Mutations in a nanobody against a YwqK family antitoxin, and their predicted effects

The target is a YwqK family antitoxin of a toxin-antitoxin system from Bacteroidia bacterium; the sequence shown may be one domain of it.

Target sequence: MHKILSISFLVLFALSANTHAQTFKVFKGDTINRTDADGEKQGEWRKYYKSDNLFTAGKFIDDVAIGDWKTYYESGEVSGTVTYSNNAKKIKQTSYYKSGEVKAKGNYIELKKDSLWTYYKPGNTLASIETYKLGEAHGPWKVYYANGQISLEEFYVEGDRQGAAFEYFKDGTKKSASNYVNDKLNGVFILYHTNGSIWKKGVYKSGLKQGVWVNHNLKGQKESEQVFKDGFPVEEPLNE

Starting nanobody, numbered sequentially along the chain: EVQLVESGGGLVQAGGSLRLSCVASGIEFMLLWPAWYRQPPGNERDWVATISTSEIYFADSVKGRFTVSRDNAKNTLYLQMNSLEPEDTATYYCWDMFFVIWGQGTLVTVSS

The predicted pose of the binder on its target:
Amino acid sequence: MHKILSISFLVLFALSANTHAQTFKVFKGDTINRTDADGEKQGEWRKYYKSDNLFTAGKFIDDVAIGDWKTYYESGEVSGTVTYSNNAKKIKQTSYYKSGEVKAKGNYIELKKDSLWTYYKPGNTLASIETYKLGEAHGPWKVYYANGQISLEEFYVEGDRQGAAFEYFKDGTKKSASNYVNDKLNGVFILYHTNGSIWKKGVYKSGLKQGVWVNHNLKGQKESEQVFKDGFPVEEPLNE
Amino acid sequence: EVQLVESGGGLVQAGGSLRLSCVASGIEFMLLWPAWYRQPPGNERDWVATISTSEIYFADSVKGRFTVSRDNAKNTLYLQMNSLEPEDTATYYCWDMFFVIWGQGTLVTVSS
Repeated sequence: MHKILSISFLVLFALSANTHAQTFKVFKGDTINRTDADGEKQGEWRKYYKSDNLFTAGKFIDDVAIGDWKTYYESGEVSGTVTYSNNAKKIKQTSYYKSGEVKAKGNYIELKKDSLWTYYKPGNTLASIETYKLGEAHGPWKVYYANGQISLEEFYVEGDRQGAAFEYFKDGTKKSASNYVNDKLNGVFILYHTNGSIWKKGVYKSGLKQGVWVNHNLKGQKESEQVFKDGFPVEEPLNE
Repeated sequence: EVQLVESGGGLVQAGGSLRLSCVASGIEFMLLWPAWYRQPPGNERDWVATISTSEIYFADSVKGRFTVSRDNAKNTLYLQMNSLEPEDTATYYCWDMFFVIWGQGTLVTVSS
């Protein structure tokens, strides 16, 4: 038994009334994919791959998705869970690899990424943390090495990098320190040697090198310097 | 497995138009909730548009200039970009909500 359509009319009305047929399917004894007489989705709903394997399943009330929905890989493993709340305006999602390991977690508000999003590599290894406000980068952004150490951290305001940003070597020591204003480098910039001593230090203003930039050797001793104005070298230093 | 592949990027003059394609494999595109994102040089990905079953939302910066269409027979989503500005220069990515996957991206360069 694959499909049954049922149409009912109320013949008792003395007045002309609009009669709408609901649609549904019966699958293994359950009513699914029902659209009521007003044209609104109700109850259990399922969507399928072309192969007839299940793609997603969950519930509607009056065309509004509610509660927990599951999605599936065509091979049958759960690929994700989606929880609707606030009249389907808020969505909490967890996505999975075929192994069942978590791939990503986060929220949507009105179908835009919002608040904290967490991403993983296979093996349950944290890959990144990303923060959004209504689809725009907003708040901390962090990237990780496979060993669990942070590799990059930045901060965003309304889609633009703002404030301090850091890169790290795999051992957790700093690789660079940067400062941003409205997506442009602005302020002190430092690169470090692998031993943690300063390699290069200078200042950016509006994305351009400005003033004295100093290079250091592995012992922290000044090796050279170059003066910049608006990103261009202006004269060579007198010292080595 | 579900994959997304973008194409149609290139160099275009300001004021010009370009159409990007996103082809899905491993699933019918009509089942997905795709989005377009773009990554300007040196920045992170910015949201451009989201396409659900019945609703299409656009970022304010592209409203009225960009539209989306679908060709179910080709399993393809299109992004039509009109009145292009140099600020639209970016790598454009197709993304799907349900599988949390990205395509490889296609570069659009808008010259003044």

Nothing here was tested at the bench: the structures and the effects on binding alike are computed by a model.

1. The first mutation was Phe99 to Tyr, in CDR3 of the binder. The model could not place the starting nanobody reliably on the target, so no contacts can be named for Phe99. In silico, the Phe99 to Tyr variant's affinity declined relative to the parent sequence, and the parent was kept. The variant was not placed reliably either, so the contacts cannot explain the result. The chemical difference is small, a single hydroxyl added to an aromatic ring, and one possibility is that this polar group sat poorly in apolar surroundings.

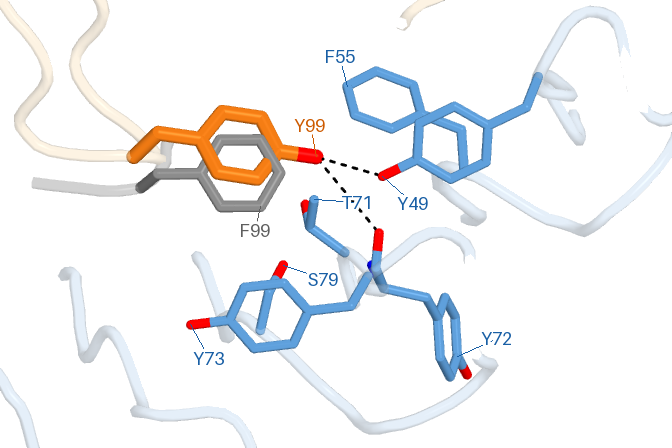
Phe99 to Tyr in the binder, with the old side chain in gray, the new one in orange and target residues Tyr49, Phe55, Thr71, Tyr72, Tyr73 and Ser79 in blue. These views use one predicted model apiece and draw its polar contacts as dashes; only those that persist from model to model count as bonds in the text.

2. Next came Leu31 to Phe, in CDR1, which exchanges a branched aliphatic side chain for a larger, flat aromatic one. The parent sequence was still the starting nanobody, so what Leu31 touched remained unknown. The model says Leu31 to Phe weakens the interface with the target, and the mutation was dropped. With no dependable placement for Phe31, any reason is tentative; the added bulk may have been hard to accommodate.

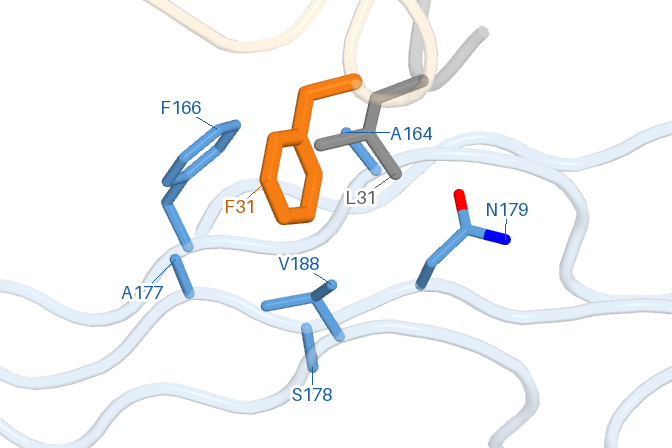
Leu31 to Phe, with the old binder laid onto the new pose and target residues Ala164, Phe166, Ala177, Ser178, Asn179 and Val188 drawn.

3. Two CDR3 mutations were then made together, Phe98 to Thr and Val100 to Asn. Both replace an apolar side chain with a polar one, and neither old residue had contacts that could be read with any trust. The predicted verdict on this variant was destabilizing for binding, so the parent sequence stood. The new residues could not be placed dependably. Loss of apolar surface from the loop is a plausible cause, but the pair was changed at once and the decline cannot be assigned to either position.

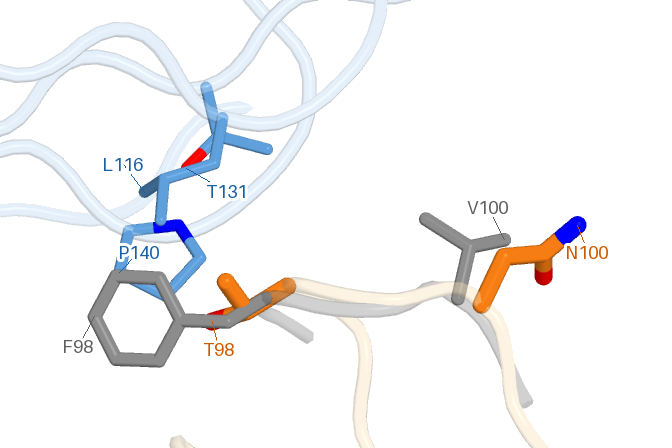
Phe98 to Thr and Val100 to Asn, with the old binder laid onto the new pose and target residues Leu116, Thr131 and Pro140 drawn.

4. The fourth trial turned to CDR2 with Thr53 to Lys, which puts a long, positively charged side chain where a short polar one had been. Thr53 had no dependable contacts in the parent sequence. In silico, the Thr53 to Lys variant's affinity improved over the parent, and Lys53 was carried forward. The new contacts do not account for this. Lys53 lies near Lys41 and Lys47 of the target, and three positive charges close together should, if anything, repel one another. The gain is best left unexplained.

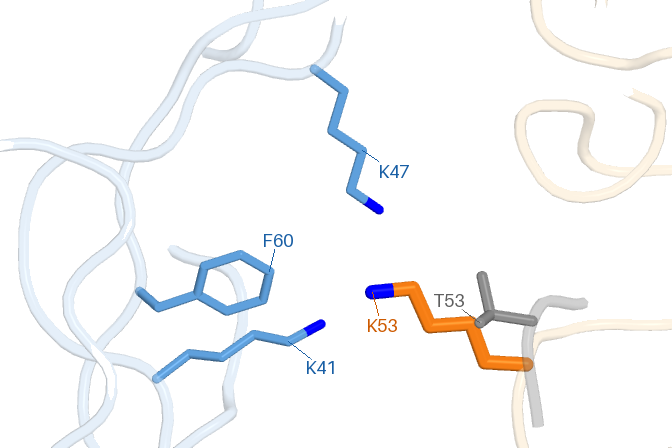
Thr53 to Lys in the binder, with target residues Lys41, Lys47 and Phe60.

5. With Lys53 in place, two CDR1 mutations were made together: Glu28 to Asp and Trp33 to Ile. In the parent, Glu28 lay against the target's Lys50, while Trp33 made apolar contact with Tyr84, Ile91 and Leu111. The model says the pair strengthens the interface with the target, and by a large margin, so both mutations were kept. Asp28 now formed a salt bridge with Lys50. Ile33 kept only Leu111 of the three former partners, and the binder's Thr50 lost a hydrogen bond to the backbone of Leu111. The opposite charges of Asp28 and Lys50 suit each other, which may have helped, but the two changes were never separated and neither can claim the gain.

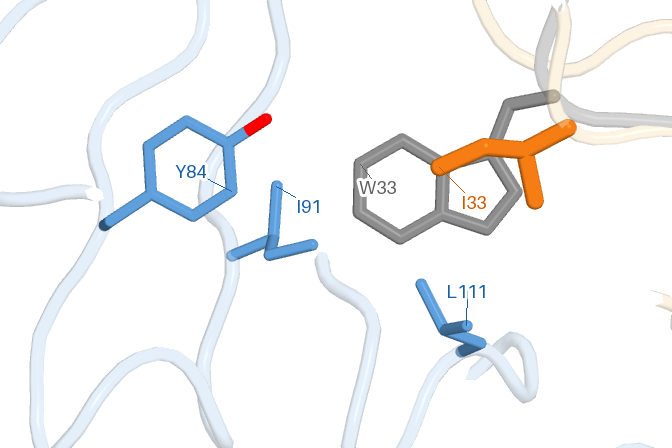
Trp33 to Ile in the binder, with target residues Tyr84, Ile91 and Leu111.

6. Position 31 came up again, this time as Leu31 to Trp. In the new parent sequence, Leu31 rested on Lys47 and Phe55 of the target. The predicted verdict on this variant was strongly destabilizing for binding, and Leu31 was retained. Trp31 still met Lys47 and Phe55, so the listed contacts do not show where the loss arose. Around it, Tyr57 gained contact with Glu110, Phe99 exchanged Tyr73 for Tyr49, and Lys53 was no longer close to Lys47. The much larger indole may simply have been too bulky for the space.

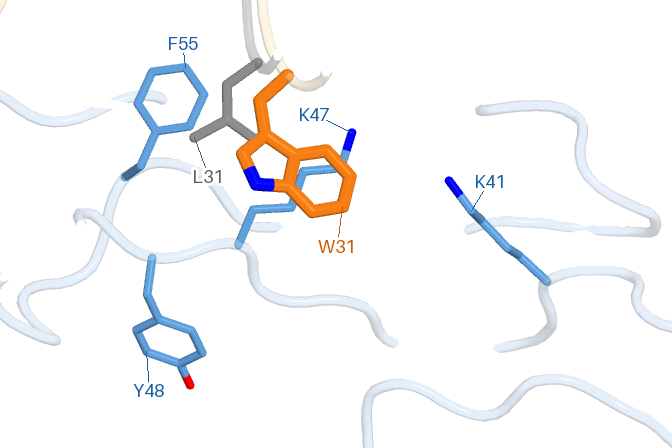
Leu31 to Trp in the binder, with target residues Lys41, Lys47, Tyr48 and Phe55.

7. The next mutation was Val100 to Asp, in CDR3. Val100 nestled against Ser95 and Ala104 of the target, and its backbone hydrogen-bonded to Lys103. In silico, the Val100 to Asp variant's affinity declined relative to the parent sequence, and Val100 stayed. The backbone hydrogen bond survived, and the Asp side chain now lay against Lys103, but the contacts with Ser95 and Ala104 were gone. Elsewhere, Thr50 regained its hydrogen bond to the backbone of Leu111, Phe99 reached Tyr49, and Met97 lost Ile91. A charged side chain was probably a poor substitute for an apolar one here, even with a lysine nearby.

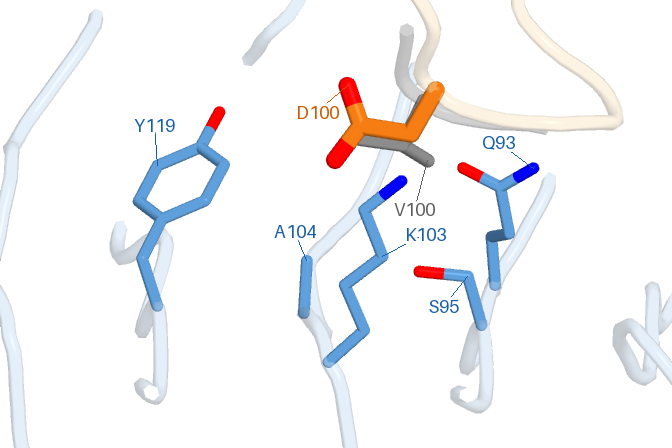
Val100 to Asp in the binder, with target residues Gln93, Ser95, Lys103, Ala104 and Tyr119.

8. The same residue was then changed by Val100 to Gly, which removes the side chain altogether. The parent was unchanged, so the contacts at stake were again Ser95, Ala104 and the backbone hydrogen bond to Lys103. The model says Val100 to Gly greatly weakens the interface with the target, and it was not adopted. Gly100 kept no more than a marginal contact with Lys103, while Tyr57 picked up Glu110. The likely reason is the loss of the apolar side chain, together with the hydrogen bond.

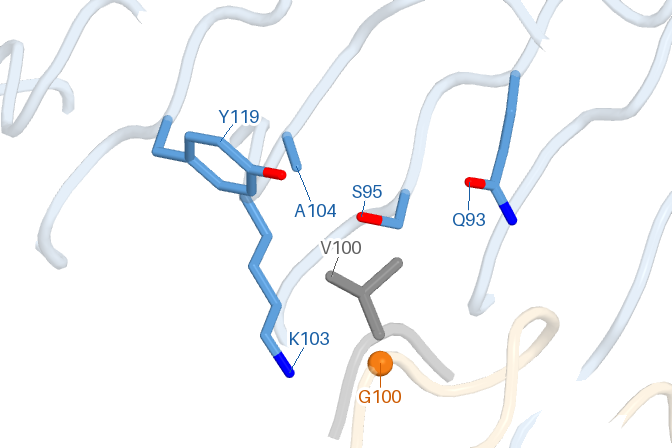
Val100 to Gly in the binder, with target residues Gln93, Ser95, Lys103, Ala104 and Tyr119.

9. Trial nine combined Leu31 to Met in CDR1 with Phe99 to Leu in CDR3. Leu31 touched Lys47 and Phe55; Phe99 lay against Phe55, Tyr73 and Ser79, with a backbone hydrogen bond to Lys103. The predicted verdict on this variant was destabilizing for binding, and the parent sequence was kept. Met31 held the same two partners as Leu31. Leu99 kept Phe55 and the backbone hydrogen bond but lost Tyr73 and Ser79. Val2, Tyr57 and Val100 gained contacts with Tyr49, Glu110 and Lys103 respectively, while Thr50 lost Leu111. The smaller, non-aromatic side chain at 99 may have cost contact area, though the paired design leaves each mutation's share open.

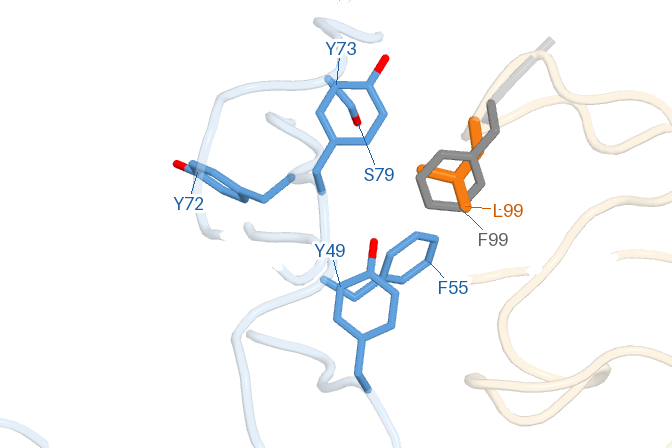
Phe99 to Leu in the binder, with target residues Tyr49, Phe55, Tyr72, Tyr73 and Ser79.

10. Leu32 to Phe followed, next door in CDR1. Leu32 had only a glancing contact with Phe55 of the target. In silico, the Leu32 to Phe variant's affinity declined sharply relative to the parent sequence, so Leu32 remained. The model no longer found a trustworthy placement, and there are no new contacts to interpret. Since so little was touched directly, the larger ring may have disturbed the loop itself, but that is a guess.

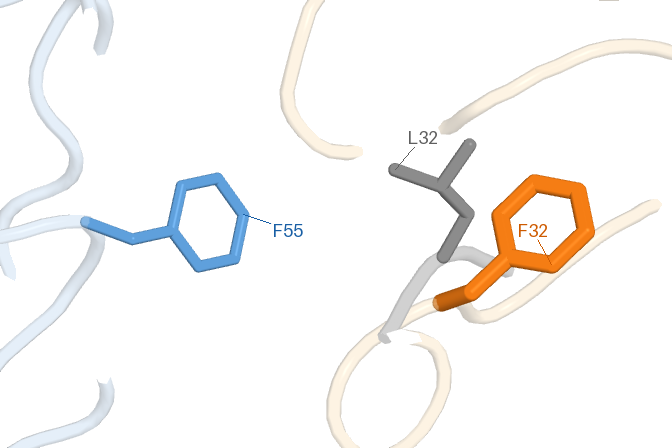
Leu32 to Phe in the binder, with target residue Phe55.

11. Another pair joined Tyr57 to Ser in CDR2 with Phe99 to Leu in CDR3. Tyr57 lay on Leu111 of the target, and Phe99 had the partners described above: Phe55, Tyr73, Ser79 and, through its backbone, Lys103. The model says the pair greatly weakens the interface with the target, and neither mutation was carried forward. Ser57 made only a faint contact with Lys112. Leu99 again kept Phe55 and the backbone hydrogen bond while losing Tyr73 and Ser79. New contacts from Glu1 to Glu74, Val2 to Tyr49 and Leu32 to Phe55 did not make up for this. Both mutations removed aromatic surface, a reasonable cause, but their effects cannot be divided here.

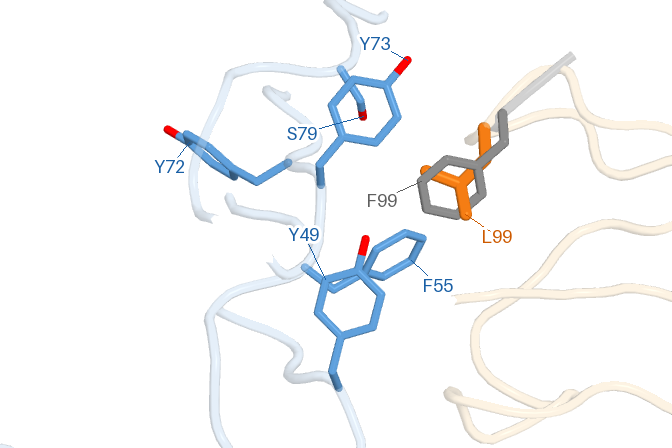
Phe99 to Leu in the binder, with target residues Tyr49, Phe55, Tyr72, Tyr73 and Ser79.

12. Phe99 was next changed alone, to Ala, cutting the side chain back to a methyl group. Its partners in the parent were still Phe55, Tyr73, Ser79 and Lys103. The predicted verdict on this variant was strongly destabilizing for binding, and Phe99 was kept. The model could not settle the binder on the target with any assurance. This fits a loop that relies on the large aromatic side chain at 99 to hold its place.

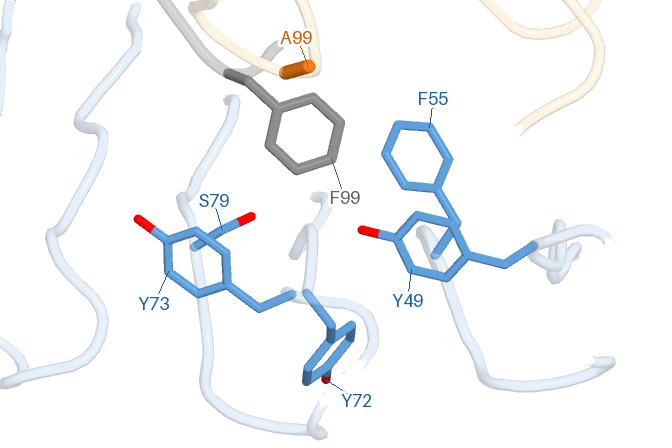
Phe99 to Ala in the binder, with target residues Tyr49, Phe55, Tyr72, Tyr73 and Ser79.

13. The thirteenth trial returned to position 100 with Val100 to Ile, which adds one carbon to an apolar, branched side chain. Val100 was still in contact with Ser95 and Ala104 and hydrogen-bonded through its backbone to Lys103. In silico, the Val100 to Ile variant's affinity improved over the parent sequence, and Ile100 was carried forward. It kept Ser95 and the backbone hydrogen bond, gave up Ala104, and gained Gln93 and Trp117. The slightly larger side chain probably buries more apolar surface, notably against Trp117.

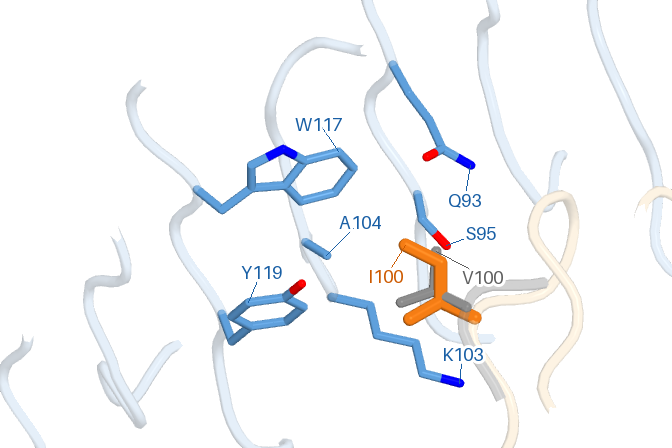
Val100 to Ile in the binder, with target residues Gln93, Ser95, Lys103, Ala104, Trp117 and Tyr119.

14. Leu31 to Trp was tried again, now with Ile100 in the parent sequence. Leu31 still touched Lys47 and Phe55. The model says Leu31 to Trp greatly weakens the interface with the target, and Leu31 stayed. As before, Trp31 kept both partners, and Phe99 gained Tyr49, so the contacts alone do not explain the decline. Excess bulk remains the simplest inference.

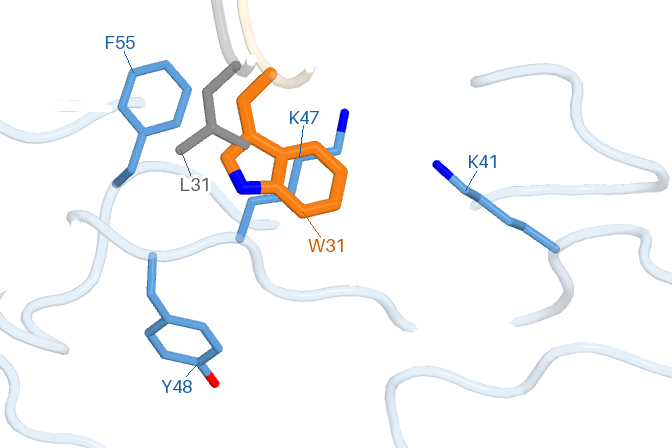
Leu31 to Trp in the binder, with target residues Lys41, Lys47, Tyr48 and Phe55.

15. Tyr57 to Ser was then made on its own. Tyr57 lay against Leu111 in the parent sequence. The predicted verdict on this variant was destabilizing for binding, and Tyr57 was retained. Ser57 had no lasting contact with the target. A small polar side chain cannot replace the broad aromatic surface that Tyr offers to a leucine, which is the probable reason.

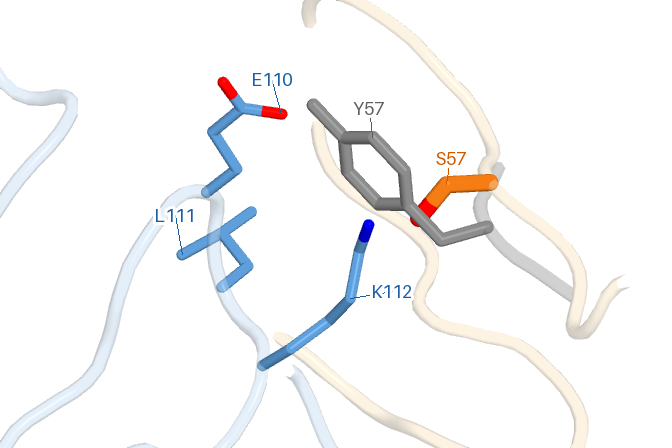
Tyr57 to Ser in the binder, with target residues Glu110, Leu111 and Lys112.

16. The last mutation was Glu55 to Met, also in CDR2, trading a negative charge for an apolar side chain. Glu55 had no stable contact with the target. In silico, the Glu55 to Met variant's affinity was on par with the parent sequence, and Glu55 was left in place. Met55 did not reach the target either, so the change probably had little to act on.

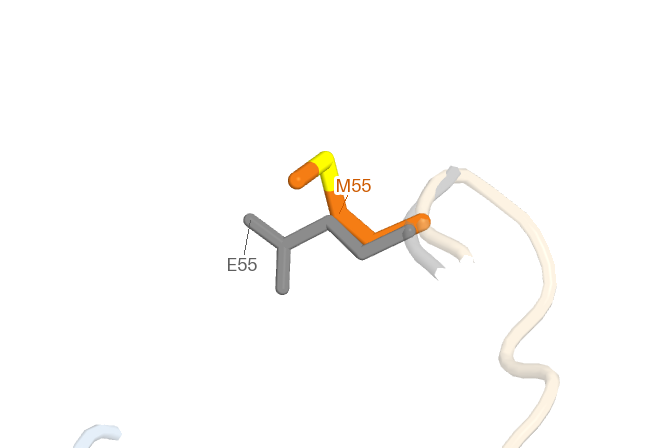
Glu55 to Met in the binder, with no target residue close enough to be drawn.

The best design overall was therefore the one from trial 13, which carries Glu28 to Asp, Trp33 to Ile, Thr53 to Lys and Val100 to Ile. Its predicted binding is far better than that of the starting nanobody, and its modelled interface is held with moderate confidence.

Final nanobody: EVQLVESGGGLVQAGGSLRLSCVASGIDFMLLIPAWYRQPPGNERDWVATISKSEIYFADSVKGRFTVSRDNAKNTLYLQMNSLEPEDTATYYCWDMFFIIWGQGTLVTVSS

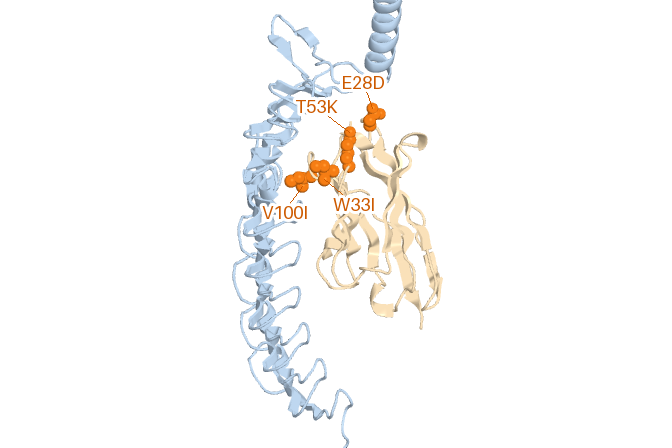
The whole final complex, with the target in pale blue, the binder in pale orange and the side chains that differ from the start as orange spheres.

What this target wants from a binder, as far as the predictions go, is mainly an apolar CDR3 supported by CDR1 and CDR2. Position 99 favors Phe, set against Phe55, Tyr73 and Ser79 of the target: Ala was much worse, Tyr was worse in the poorly placed starting design, and Leu appeared only in losing pairs. Position 100 favors a branched apolar side chain, with Ile ahead of Val, near Gln93, Ser95 and Trp117. Asp and Gly there were both unfavorable, and Asn lost as part of a pair. Trp95, Met97 and Phe98 also make contacts in the final model, but none was tested alone.

In CDR1, Leu suits position 31, over Lys47 and Phe55. Phe and Trp were both predicted to be worse, and Met was seen only in a losing pair. Leu32 is also best left alone, since Phe there was strongly disfavored. Asp28, facing Lys50, and Ile33, on Leu111, arrived together with a large predicted gain, so the pair is favored without knowing which matters more. In CDR2, Tyr57 should stay aromatic to cover Leu111. Lys53 is favored for reasons the contacts do not reveal, while position 55 appears free to vary, at least between Glu and Met.

The changes to avoid are polar or missing side chains at position 100, trimming at 57 and 99, and larger aromatic rings at 31 and 32.